The surface we are looking at, on a 4,5-dioxygenase, combines histidine-rich strands, a long loop, and a helix where hydrophobic side chains sit beside an arginine. A 72-residue minibinder covers it.

The target sequence, possibly one domain of the enzyme, is: MNTNTDIAGFHAHIYFDTASREAAARVREGLGAKFDVRLGRWHEQPVGPHPKSMYQVAFLPHQFGEVVPWLMVNREGLDILVHPETGDDVKDHTDNSLWLGEKLPLNIEFLQRLKTI

The binder starts as: VSAAETRRQTRLAAAIVELVEANPEYADRLSDDARRVYRRATNLVRAGEIRSPELERVLAELDRRTGLSDYF

The two are predicted to dock like this:
């Protein structure tokens, strides 16, 4: 059991393309209406570790058991990355990550460069 | 300065480096105001002012205008 790593919060990244943008909008509206979460901006360009368009949802550890199950059943086929905030960006996007739908190819090399800055 | 804020600043600086190297057209899609802030940020990073108070302020403003921290 690993009890010595604190989780400050969680991020969910809702991935979409042109064909699924309306589904992403419905999911986003549902999240905002049902939960007190932080909804990031719509990002149409694949920047950082993300291979396609997405928006981020940030939430607190106590919200995990409500937000993630809601996404499991309401994602409308969208692929979603859920990861903790532990202070280790590489592990959070790899060993510590949870995928709903298909696991997408993240640019992990970008995250590794964070350690040199 | 909190640990969370320090991590956000580091993330934003890394995003700037990647955008300059791999995504030069990013600036073309910004509003005039956001583009001005972006160019200021890239100039400070290129000048080696990675830890300066000016870069911290510029990155915070850039994040407010663009949401770059959402990429993490």
């Amino acid at each position: 059991m690993n009890t010595n790593t604190d989780i400050a919060g969680f991020h969910a990244h809702i991935y979409f393309d042109t064909a699924s943008r309306e589904a992403a909008a419905r999911v986003r509206e549902g999240l905002g209406a049902k939960f007190d979460v932080r909804l990031g901006r719509w990002h149409e360009q694949p920047v950082g570790p993300h291979p396609k368009s997405m928006y981020q949802v940030a939430f607190l550890p106590h919200q995990f058991g409500e937000v993630v199950p809601w996404l499991m059943v309401n994602r409308e086929g969208l692929d979603i990355l859920v990861h903790p905030e532990t202070g280790d960006d590489v592990k959070d996007h790899t060993d510590n990550s949870l995928w709903l739908g298909e696991k997408l190819p993240l640019n992990i090399e970008f995250l590794q460069r964070l350690k040199t800055i | 300065v909190s640990a969370a804020e320090t991590r956000r600043q580091t993330r934003l600086a890394a995003a700037i480096v990647e955008l300059v190297e791999a995504n030069p057209e990013y600036a073309d899609r910004l509003s005039d105001d956001a583009r001005r802030v972006y160019r200021r940020a890239t100039n400070l990073v290129r000048a080696g002012e990675i830890r300066s108070p000016e870069l911290e302020r510029v990155l915070a403003e850039l994040d407010r205008r663009t949401g770059l921290s959402d990429y993490f």

The binder's first helix lies along target residues F110, L114 and I117. Its fourth helix meets the target loop at R41, and its tail, ending in D70, Y71 and F72, reaches the histidines. Every structure and outcome here comes from computation, with no affinity measured. At each step we mutate the working design, meaning the best one so far, and compare the two.

We begin with T66->K, in the binder's fourth helix, where threonine only grazes the target's R41 and H43. The mutant ranks worse. It cannot be placed reliably on the target, so we have no new contacts to inspect, though a positive charge near R41 may be unwelcome.

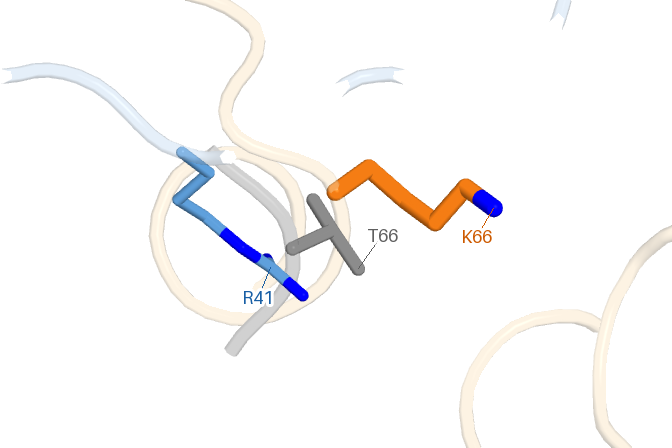
T66->K is shown beside target R41, with the old side chain gray, the new one orange and the target blue. Dashes in these pictures mark polar contacts in a single prediction; the text follows the consensus of the predictions, so the two can differ.

Next is F72->V, at the tip of the tail. Phenylalanine rests against the target's F110, L111 and L114, while its backbone hydrogen-bonds to H11 and H83. Predicted affinity decreases. No dependable bound arrangement emerges; valine is probably too short to reach that hydrophobic patch. We keep phenylalanine.

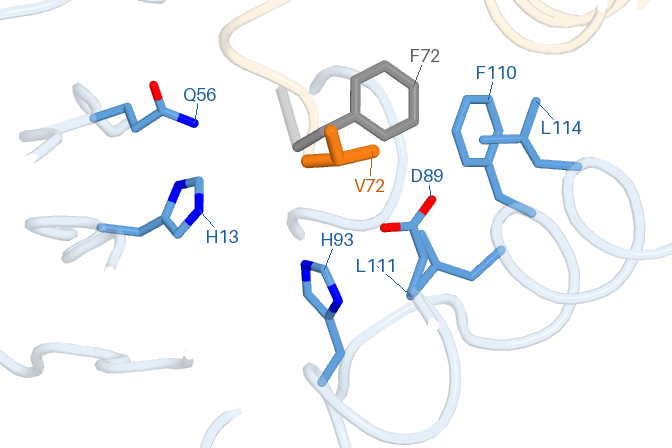
F72->V is shown among target residues including F110, L111 and L114.

With E21->R we reverse a charge on the first helix, where glutamate has no lasting contact with the target. This is favored by the calculation, and R21 joins the working design. The arginine lies against the target's R113, while binder F72 loses touch with F110. Like charges side by side may surprise you, but the flat ends of arginines can stack, which could offset the repulsion.

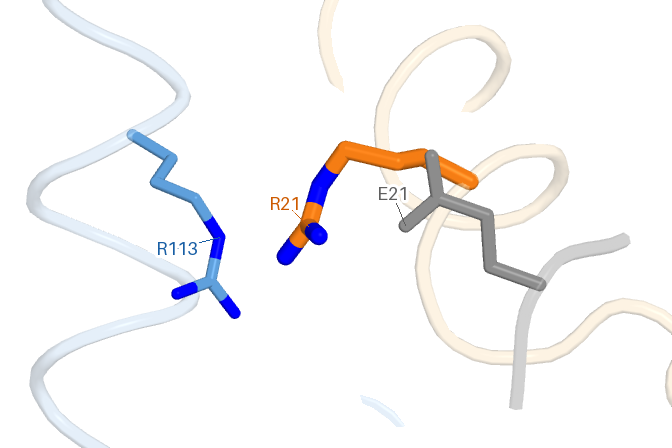
E21->R is shown beside target R113.

Now take G67->Q, just past the fourth helix, where glycine brushes the target's R41 and H43. The result ranks far worse, and its position on the target is uncertain. Glycine can adopt backbone angles that other residues find costly, and the turn into the tail may depend on that.

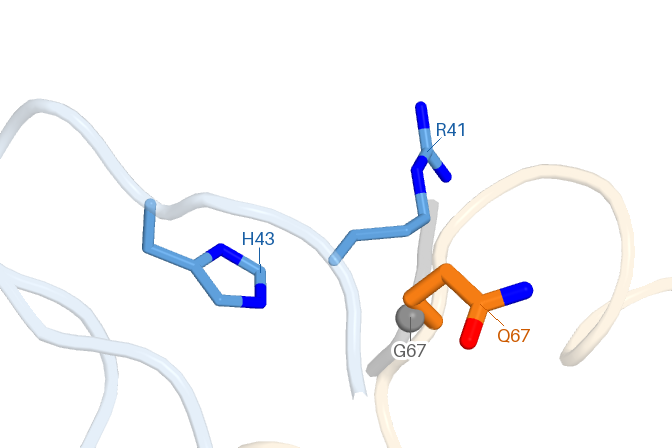
G67->Q is shown with target R41 and H43.

Back on the first helix, L19->Q replaces a leucine in marginal contact with the target's V47 and F110. Predicted affinity increases, so we carry Q19 forward. Glutamine hydrogen-bonds to the backbone of target G48, something leucine's side chain cannot do, and that plausibly explains the gain. The binder's tail adjusts too: Y71 now touches G48 and F110, and the F72 backbone bonds to H13, although D70 gives up its backbone bond to Q56.

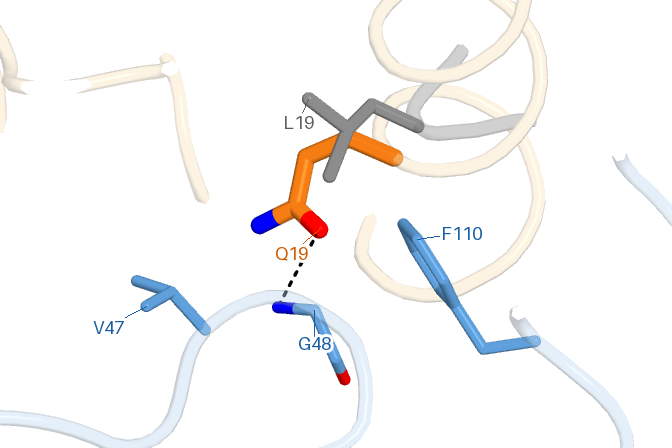
L19->Q is shown with target V47, G48 and F110.

R65->E changes a fourth-helix residue whose backbone hydrogen-bonds to the target's R41. The mutation is computed to be unfavorable. You might expect glutamate to pair with that arginine, but it hardly makes contact, and the backbone bond disappears. Perhaps the end of the helix shifts.

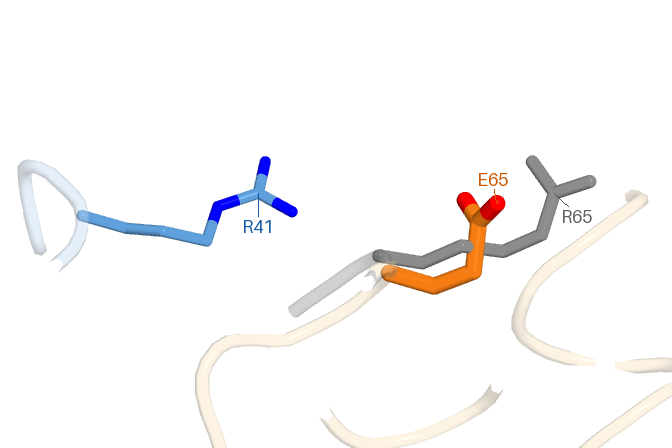
R65->E is shown beside target R41.

In the first helix, R11 forms salt bridges with the target's E85 and D89, and our next step is R11->Y. Predicted affinity is lower. Tyrosine hydrogen-bonds to D89 and leans on L114, while binder A14 loses its own contact with L114. A neutral ring seems a poor substitute for a positive charge facing these acids.

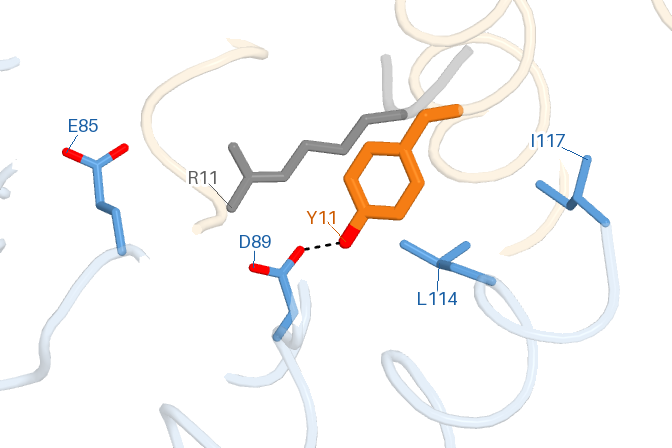
R11->Y is shown with target E85, D89, L114 and I117.

D70->Q takes us to the tail, where aspartate nestles against the target's G40, H43 and Q56, hydrogen-bonding to H43 and the R41 backbone. This one ranks worse. Glutamine preserves those bonds but fits less closely against H43, and neighboring Y71 loses target F110. The extra length or the missing charge could be responsible.

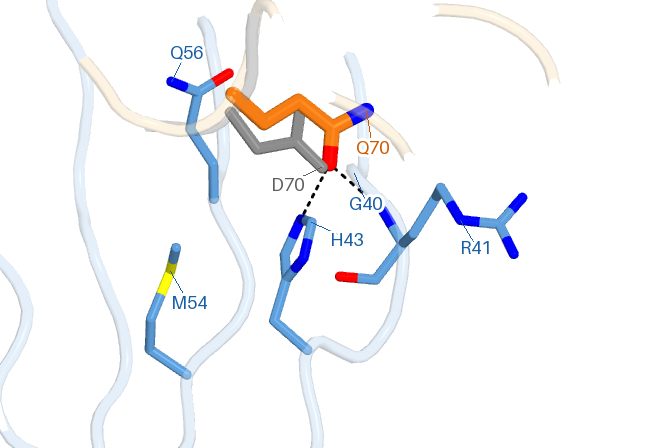
D70->Q is shown with target G40, R41, H43, M54 and Q56.

Consider I16->L, an exchange of isomers at a first-helix position with no steady hold on the target. Predicted affinity is far higher, and L16 enters the working design. Leucine makes no persistent contact either, but binder Q19 adds a hydrogen bond to the backbone of target P46 and settles against F110. The effect is presumably indirect: leucine suits helices better than isoleucine does, and may improve how this helix presents Q19.

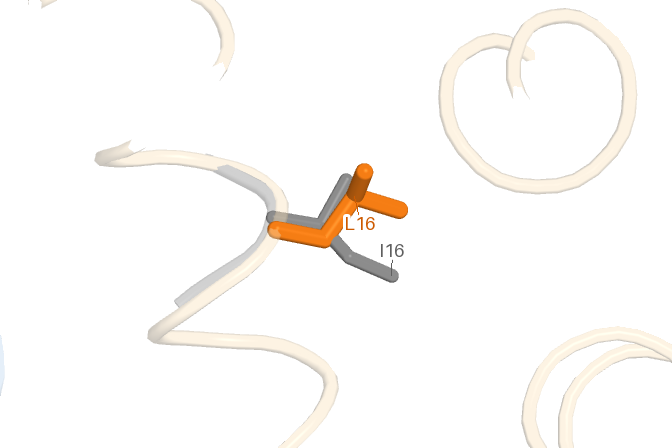
I16->L is shown with no target residue near enough to draw.

Y71->W enlarges a ring in the tail. Tyrosine sits against the target's V47, G48 and F110, with a backbone hydrogen bond to H50. Tryptophan is disfavored by the calculation. It keeps the same partners, so its own contacts do not explain the result. Elsewhere, binder Q19 loses F110 as A15 gains it, which may reflect crowding.

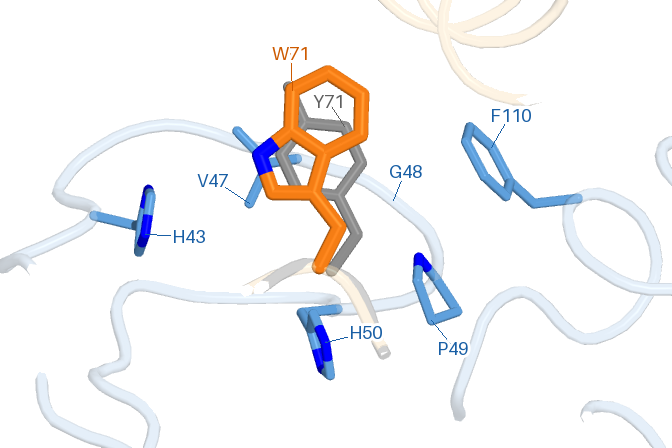
Y71->W is shown with target residues including V47, G48, H50 and F110.

We return to the tail's aspartate with D70->S. In the current working design it makes a salt bridge to target R38, alongside its contacts with G40, R41, H43 and Q56. Predicted affinity decreases sharply. Serine still bonds to H43 and touches Q56, but loses R38, G40 and R41, and binder R11 and Q19 shed contacts too. Taken with the glutamine result, this suggests that both aspartate's charge and its size matter.

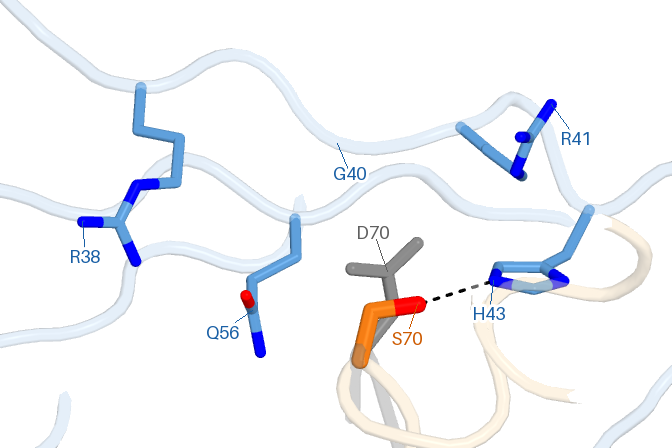
D70->S is shown with target R38, G40, R41, H43 and Q56.

A14->F puts a ring where a first-helix methyl group meets the target's L114 and I117. It is computed to be strongly unfavorable. Phenylalanine actually touches more, adding F110 and R113, but its binder neighbors pay: V17 loses I117, E18 loses L114, and Q19 loses its bond to P46. The bulk probably wedges the helices out of their close fit.

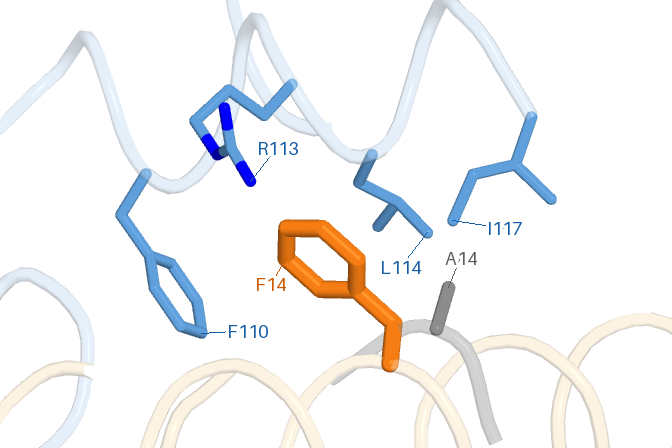
A14->F is shown with target F110, R113, L114 and I117.

On the second helix, D28->R reverses the charge of a residue with no regular target partner. The two designs rank about the same, and we retain D28. Arginine finds no partner either, which may be why it matters so little, even though binder Q19's bond to target P46 drops out.

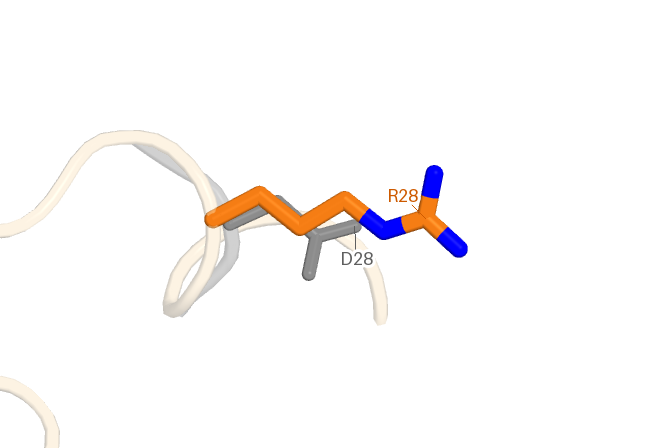
D28->R is shown with no target residue within drawing range.

A13->V concerns another residue without sustained target contact, this time in the first helix. Here predicted affinity is lower. Valine also stays off the target, but the helix's contacts shift toward its start: binder R7 gains G87 and D89, and T10 gains I117, while A14 and V17 lose I117. Valine branches close to the backbone and may disturb the helix.

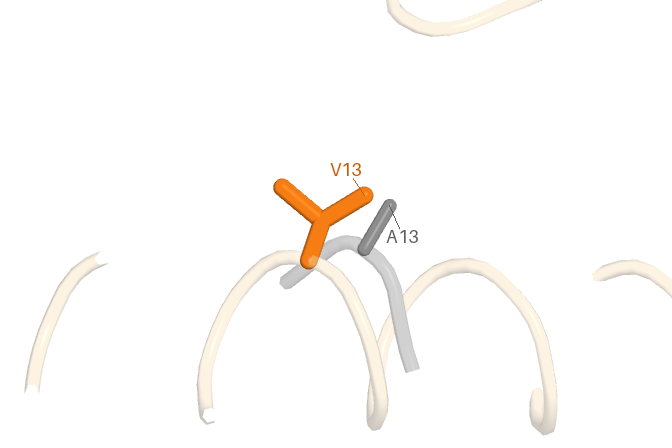
A13->V is shown without target residues, none being close by.

R21->K keeps the positive charge where the binder's arginine lies against target R113. The lysine version ranks worse. It has no stable target contact, and binder Q19 loses P46 and F110 while F72 loses L111. Since neither glutamate nor lysine holds on to R113 from here, arginine's flat end group looks more important than charge alone.

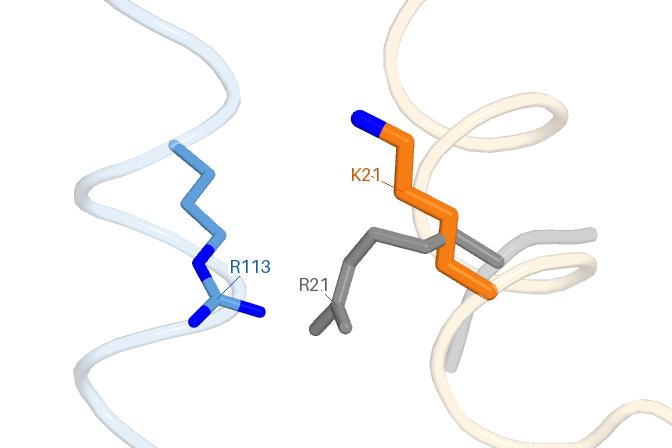
R21->K is shown beside target R113.

E18->D shortens a first-helix acid that lies across the target's F110, R113 and L114 and forms a salt bridge with R113. The change is strongly disfavored by the calculation. Aspartate retains the bridge and F110 but loses the other packing, and binder Q19 no longer bonds to P46 or G48. Glutamate's extra carbon likely lets the charges pair while the helix stays seated.

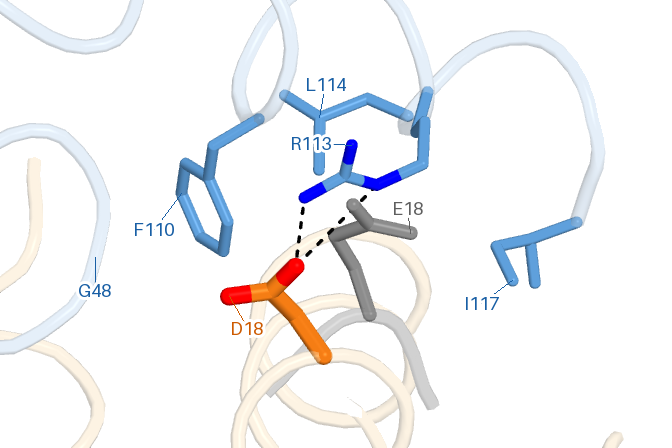
E18->D is shown with target G48, F110, R113, L114 and I117.

The best design overall carries I16->L/L19->Q/E21->R. It ranks far better than the start, and its interface is predicted with confidence.

Its sequence is: VSAAETRRQTRLAAALVEQVRANPEYADRLSDDARRVYRRATNLVRAGEIRSPELERVLAELDRRTGLSDYF

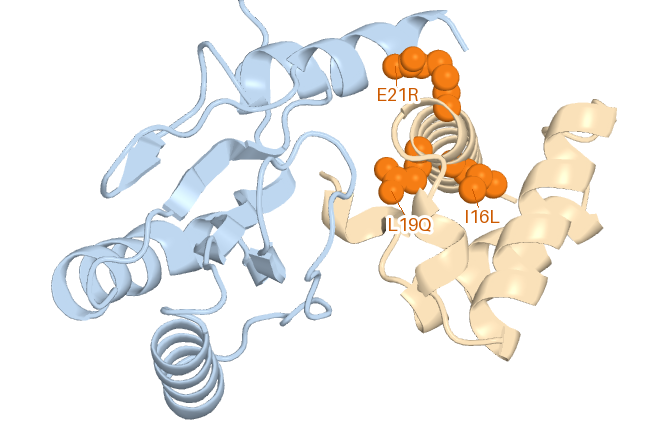
The final complex is shown with the target pale blue, the binder pale orange and the side chains that differ from the start as orange spheres.

So what does this target want from a binder? Along the first helix, the predictions favor arginine at 11 facing the target's E85 and D89, a small residue at 14 against L114 and I117, and glutamate at 18 reaching across F110, R113 and L114. They favor glutamine at 19 to bond with the target loop's backbone, and arginine at 21 to lie along R113. Away from the contact face, they prefer alanine at 13 and leucine at 16 to the alternatives that branch near the backbone.

In the tail, the predictions favor aspartate at 70 for the target's R38, R41 and H43, tyrosine at 71 against V47, G48 and F110, and phenylalanine at 72 against L111 and L114, with its backbone bonding to the histidines. Leading into that tail, R65, T66 and G67 each rank better than the replacement tried. For higher predicted affinity, avoid added bulk at 14, 67 and 71, shorter side chains at 18, 70 and 72, and loss of charge at 11 and 70.